Substitutions in a nanobody modelled against V-type ATP synthase subunit F

The surface covered by the binder on V-type ATP synthase subunit F from Spirochaetota consisted mainly of one face of a helix, a neighbouring strand and the adjoining loops. It mixed nonpolar side chains with polar and charged ones, many of them basic. The binder was a 118-residue nanobody (VHH). All structures and binding effects were predicted by computation, and none was measured.

Target sequence: MSNENSSISSSTILSQVAVIGDQDTVVGFKAIGFDTFILEKKEGEDPSIMANKIISILRKSYKIIYITESLYMLAENEIEQYLANKPYPILTIVPSSSSQKNIAFDSMKKLVERALGGSFF

Starting nanobody: QVQLVQSGGGLVQAGGSLRLSCAASVRVDSIDFIGWYRQAPGKQRELVADISDDGDTNYADSGKGRFTISRDNAKNTVYLQMNRLKPEDTAVYYCHAFSFGDSPIDAWGQGTQVTVSS

Residues were numbered sequentially along each chain, without an antibody numbering scheme. All substitutions were in the binder, and each mutant was made from and compared with the parent, the best design at that point.

The first mutant combined p.Phe33Ile in CDR1 with p.Asp56Glu in CDR2. Phe33 had rested against target Ser56, Arg59 and Lys60, and binder Asp56 had formed a salt bridge with that arginine. The model expected binding to fall. Ile33 reached only target Ser56 and Glu56 merely grazed Arg59, although binder Tyr37 and Asp50 gained contacts with target Asn52. Either the reduced packing or the lost salt bridge could have been responsible.

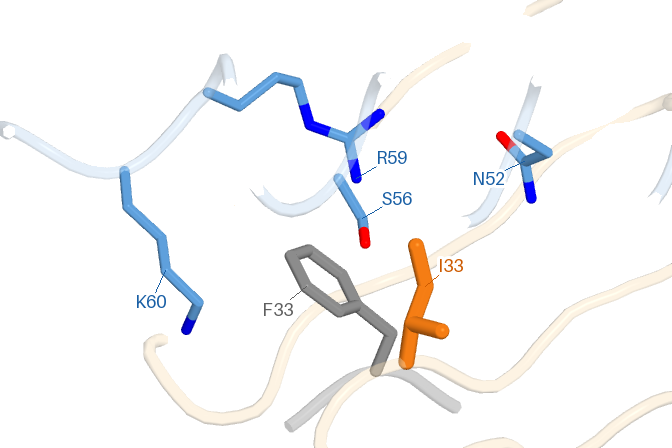
Close-up of p.Phe33Ile with target Asn52, Ser56, Arg59 and Lys60, showing the old side chain in gray, the new one in orange and target residues in blue. Here and below, any dashes link polar atoms that lie close in one sampled model; only those that persist from model to model count as bonds in the text.

In CDR3, p.Phe98Ile was paired with p.Phe100Asp. Phe98 had lain against target Lys53, and Phe100 against target Phe37, Leu39, Ile57 and Lys60. After these substitutions, predicted affinity was far lower, and the binder could not be placed reliably. A carboxylate was probably ill suited to the largely nonpolar surroundings of Phe100, though its effect was not isolated.

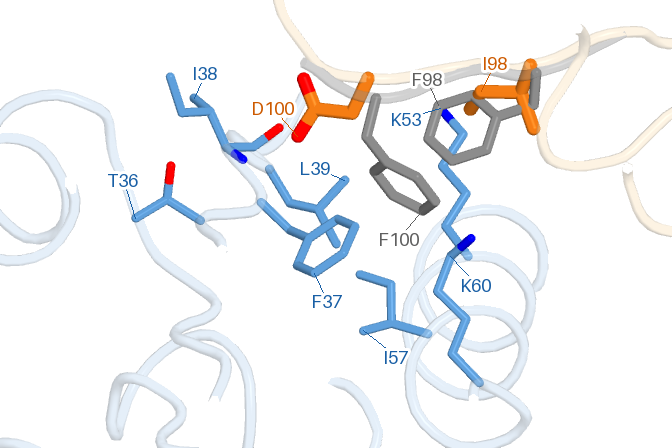
Close-up of p.Phe98Ile and p.Phe100Asp, laid onto the parent's pose, with target Phe37, Leu39, Lys53 and Ile57.

Next, p.Phe100Asp accompanied p.Phe33Val, replacing the rings that met the target's nonpolar patch and its Ser56 region, respectively. Carrying both, the binder was severely impaired in modelled binding. Again no dependable binding mode emerged, which pointed to the shared Asp100 as the likely cause.

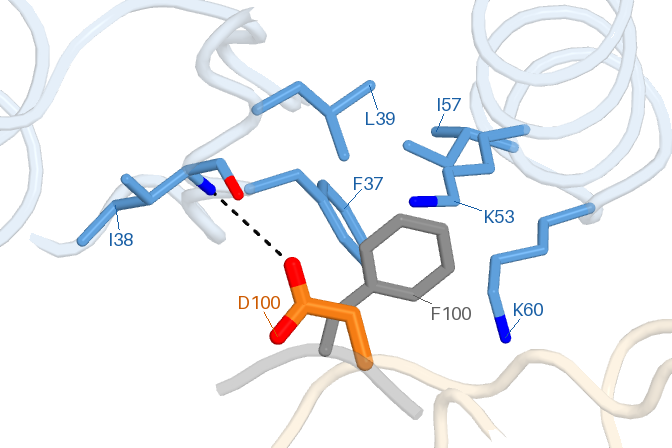
Close-up of p.Phe100Asp with target Phe37, Leu39, Ile57 and Lys60.

The single substitution p.Phe98Leu replaced the ring lying against target Lys53. In silico, this mutant's affinity improved over the parent's, and it became the new parent. Leu98 touched the same lysine, so the contacts did not explain the gain, though a smaller side chain may have fitted more easily beside the lysine's hydrocarbon stem.

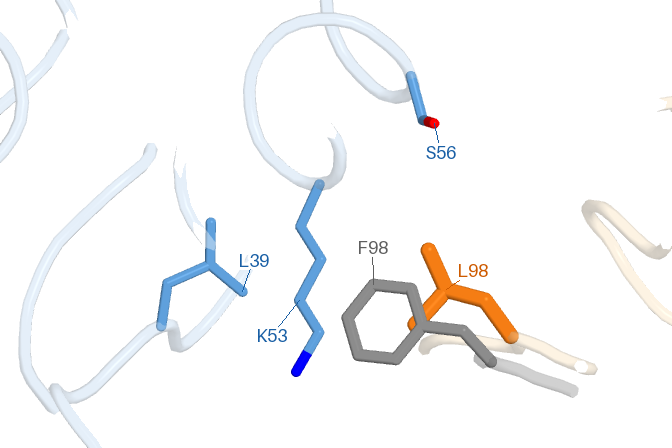
Close-up of p.Phe98Leu with target Leu39, Lys53 and Ser56.

In CDR1, p.Asp32Asn neutralised a residue that had formed a salt bridge with target Lys60. The model expected binding to hold, and the parent was kept. Asn32 had no stable partner, suggesting that the bridge contributed little, as is common for ion pairs exposed to water.

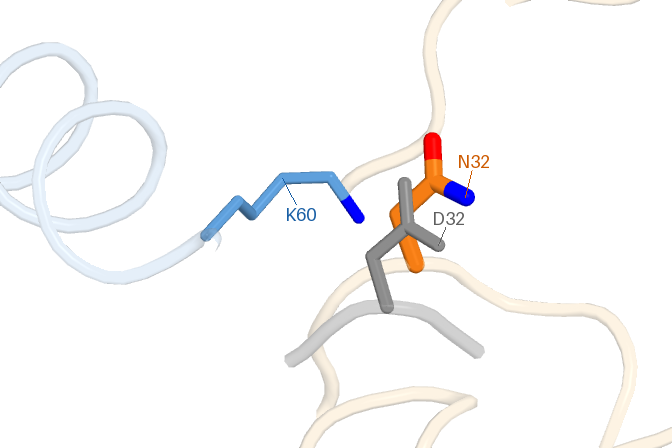
Close-up of p.Asp32Asn with target Lys60.

Another mutant joined p.Phe33Val, at the contact with target Ser56, Arg59 and Lys60, to the reversion p.Leu98Phe beside target Lys53. After both, computed affinity was about the same, and neither was retained. Val33 only brushed Ser56, Phe98 still met Lys53, and binder Tyr37 gained packing against target Ile49. Since leucine had been preferred at position 98, Val33 may have offset the reversion.

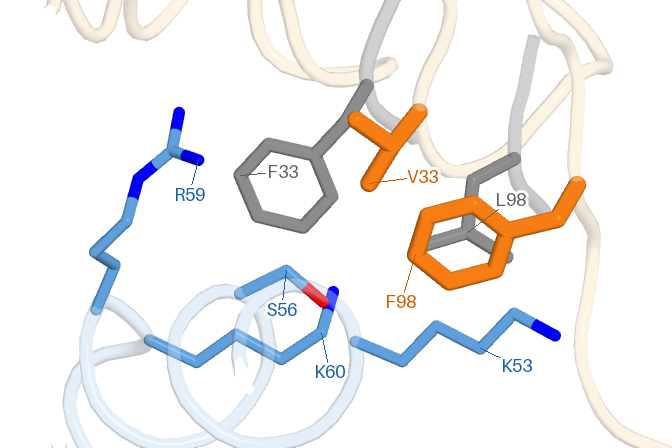
Close-up of p.Phe33Val and p.Leu98Phe with target Lys53, Ser56, Arg59 and Lys60.

The same CDR1 ring was then replaced by p.Phe33Val alongside p.Ser52Leu, which altered a CDR2 serine with no persistent target contact. With this pair, the binder was improved in predicted binding, and both were carried forward. Val33 sat against target Ser56, while Leu52 reached target Arg59. Leucine plausibly took over packing along the arginine as valine made room, but their contributions were not separated.

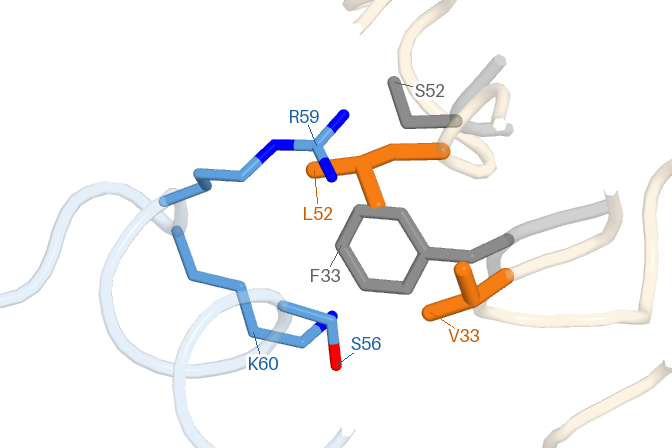
Close-up of p.Phe33Val and p.Ser52Leu with target Ser56, Arg59 and Lys60.

The substitution p.Val33His changed the residue now resting on target Ser56. In silico, affinity was on par with the parent's, so valine stayed. His33 kept the serine contact, while target Arg59 lost a backbone hydrogen bond with binder Asp56 and packing with binder Asn58. The position apparently tolerated a polar ring without benefiting from it.

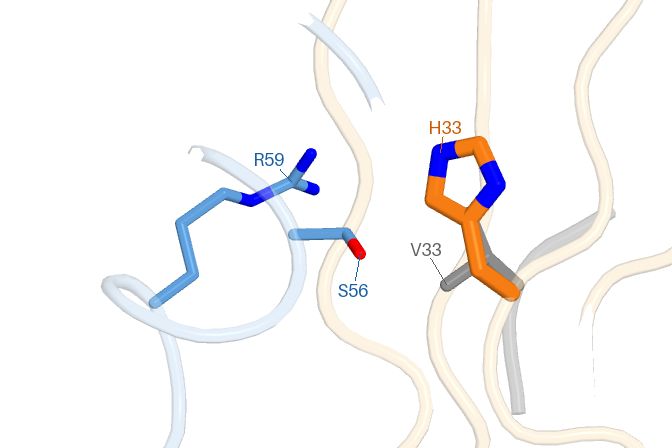
Close-up of p.Val33His with target Ser56 and Arg59.

In CDR1, p.Asp29Glu altered a residue with no lasting target contact, and the accompanying p.Leu98Pro replaced the CDR3 leucine against target Lys53. The model expected binding to rise, and this mutant became the parent. Glu29 remained unengaged and Pro98 still met Lys53. Binder Leu52 extended its packing to target Ser56 and Lys60, and binder Phe100 gained a main-chain hydrogen bond with target Ile38. Binder Gln44 and Asp106 lost their contacts with target Asp46 and Lys42, respectively. Proline may have shaped CDR3 to pair with the target strand, although it was not tested alone.

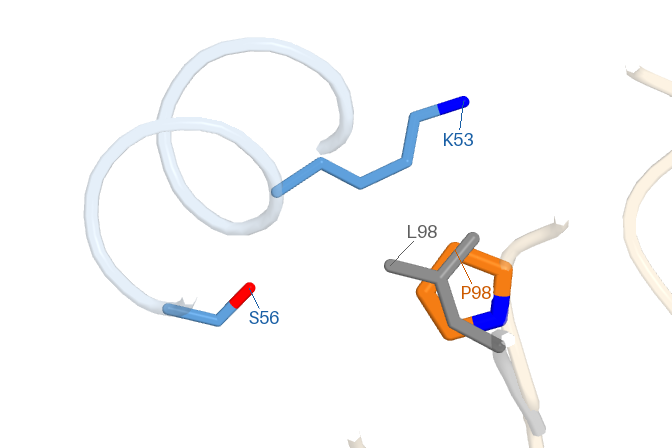
Close-up of p.Leu98Pro with target Lys53 and Ser56.

The pair p.Ser30Ala and p.Asp102Ala changed a CDR1 serine without a stable partner and a CDR3 aspartate that skimmed target Gln23 and Ile38. Afterwards, predicted affinity was essentially the same, and the parent stood. Ala30 stayed unengaged and Ala102 kept the same faint contacts, suggesting that both positions were peripheral.

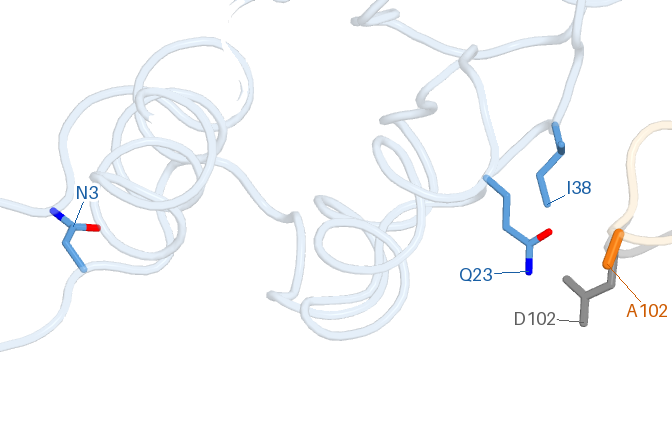
Close-up of p.Asp102Ala with target Asn3, Gln23 and Ile38.

In CDR2, p.Asp50Ile replaced a salt-bridge partner of target Arg59. It came with p.Phe100Gln, at the ring now nestled among target Phe37, Leu39, Lys53 and Ile57. Carrying these, the binder was greatly impaired in computed binding, and its placement became uncertain. Loss of the charge pair, the nonpolar packing or both could have accounted for this.

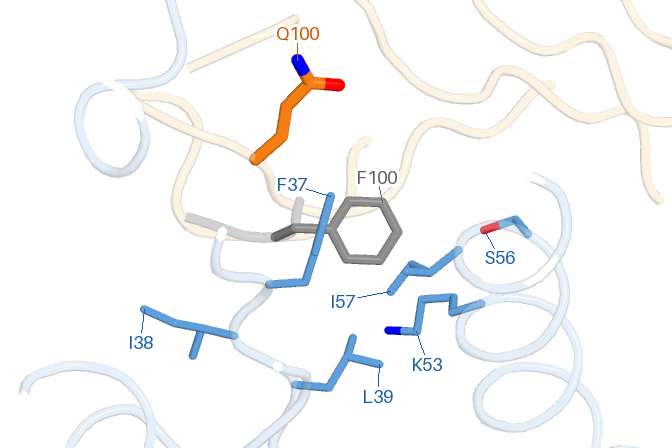
Close-up of p.Phe100Gln, laid onto the parent's pose, with target Phe37, Leu39, Lys53 and Ile57.

Next, p.Ser30Lys at the unengaged CDR1 site was combined with p.Asp106Gly in CDR3. Asp106 had formed a salt bridge with target Lys53 while lying near the like charge of target Glu45. In silico, affinity declined relative to the parent. Neither new residue held a target contact, and the backbone hydrogen bond between binder Pro104 and target Lys42 disappeared. The aspartate's attraction probably outweighed its repulsion, though glycine's flexibility or the added lysine might also have mattered.

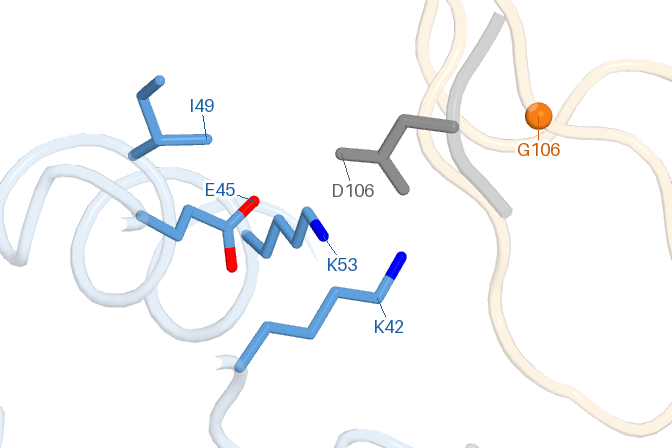
Close-up of p.Asp106Gly with target Lys42, Glu45, Ile49 and Lys53.

The substitutions p.Val33Arg and p.Asp102Tyr enlarged the residue against target Ser56 and the one grazing target Gln23 and Ile38. The model expected binding to fall sharply and found no reliable arrangement of the complex. Arginine may have been repelled by target Arg59 and Lys60, but crowding by the tyrosine could not be excluded.

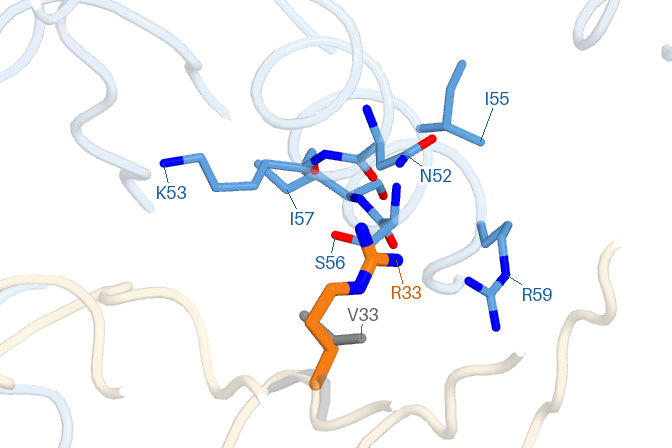
Close-up of p.Val33Arg, laid onto the parent's pose, with target Asn52, Lys53, Ser56 and Arg59.

On its own, p.Phe100Val replaced the ring that contacted target Phe37, Leu39, Lys53 and Ile57, at the residue whose main chain bonded to target Ile38. After this substitution, predicted affinity was much lower. Val100 made no lasting contact, and binder Leu52 and Pro104 parted from target Lys60 and Lys42, respectively. New salt bridges from binder Asp102 to target Lys30 and binder Asp106 to target Lys42 did not compensate. Nonpolar character alone seemed insufficient, valine presumably being too short to fill the patch.

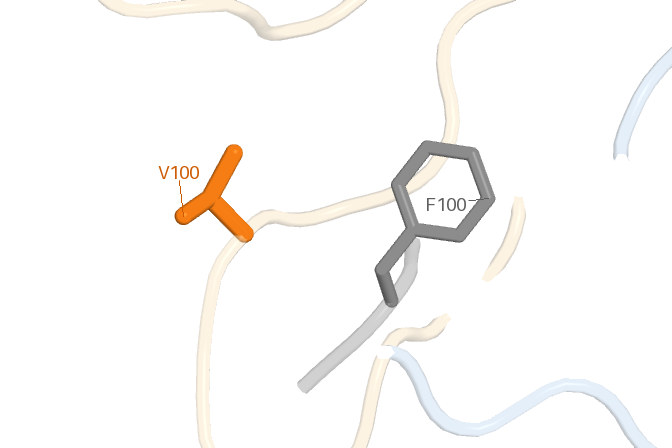
Close-up of p.Phe100Val, with the parent laid onto the mutant's pose.

In another pairing, p.Ser30Gly changed the unengaged serine and p.Asp106Tyr replaced the aspartate bridged to target Lys53. So substituted, the binder was strongly impaired in modelled binding. Gly30 found no partner, and Tyr106 only skirted target Lys42 and Glu45. The backbone hydrogen bonds with target Ile38 and Lys42 were lost, as was the packing of binder Leu52 against target Lys60. A bulky neutral ring probably both forfeited the salt bridge and displaced CDR3, although Gly30 may have contributed.

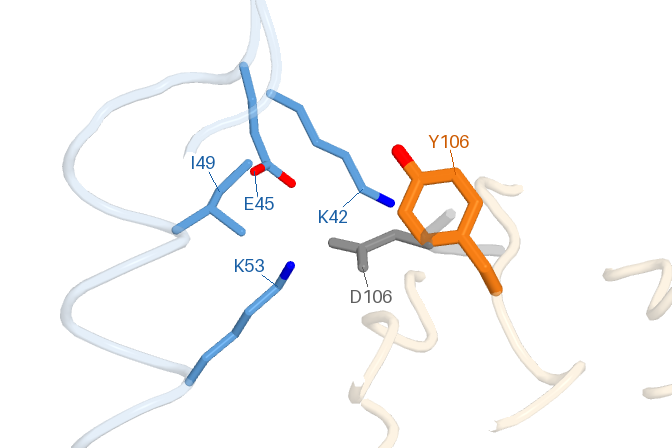
Close-up of p.Asp106Tyr with target Lys42, Glu45, Ile49 and Lys53.

Within CDR3, p.Pro98Asn replaced the proline against target Lys53, and p.Phe100Tyr added a hydroxyl to the ring in the nonpolar patch. In silico, affinity fell below the parent's. Both new residues kept their predecessors' contacts, Tyr100 added a hydrogen bond to target Ser56, and salt bridges formed with target Lys30 and Lys42. However, binder Leu52 lost target Lys60, and binder Pro104 lost its bond to target Lys42. A looser loop or the cost of partly burying a hydroxyl may have outweighed the additions.

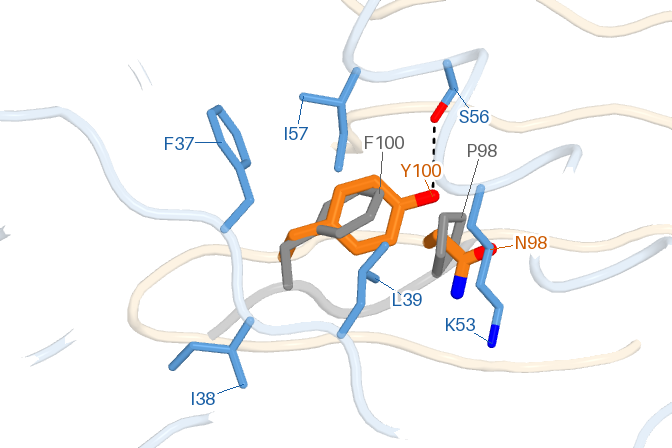
Close-up of p.Pro98Asn and p.Phe100Tyr with target Phe37, Ile38, Leu39, Lys53, Ser56 and Ile57.

The best design overall carried p.Asp29Glu, p.Phe33Val, p.Ser52Leu and p.Phe98Pro, the last reached by way of leucine. It was predicted to bind far better than the starting nanobody, with a confidently modelled interface.

Final nanobody: QVQLVQSGGGLVQAGGSLRLSCAASVRVESIDVIGWYRQAPGKQRELVADILDDGDTNYADSGKGRFTISRDNAKNTVYLQMNRLKPEDTAVYYCHAPSFGDSPIDAWGQGTQVTVSS

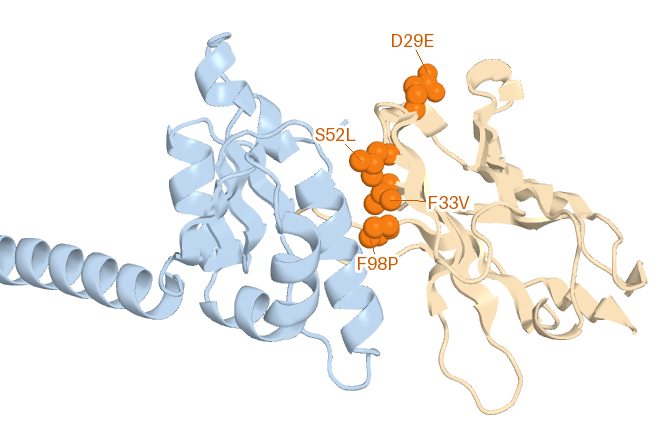
The whole final complex, with the target in pale blue, the binder in pale orange and side chains that differ from the start as orange spheres.

Against this target, the predictions favored above all a phenylalanine at binder position 100, set among target Phe37, Leu39, Lys53 and Ile57, with its main chain bonded to target Ile38. At binder position 98, leucine was preferred to phenylalanine, and proline, introduced with Glu29, did better still. Along the helix, the favored pairing was a small Val33 with a nonpolar Leu52, covering target Ser56, Arg59 and Lys60, while framework Tyr37, Leu47 and Trp108 covered target Ile49 and Asn52.

The predictions also favored keeping aspartates opposite the basic residues, with binder Asp106 facing target Lys53 and, less certainly, binder Asp50 and Asp56 facing target Arg59. The charges at binder positions 32 and 102 appeared dispensable. The changes to avoid were small or polar aliphatic side chains at position 100 and, on the evidence of double mutants only, arginine at position 33 and loss of the aspartate at position 106.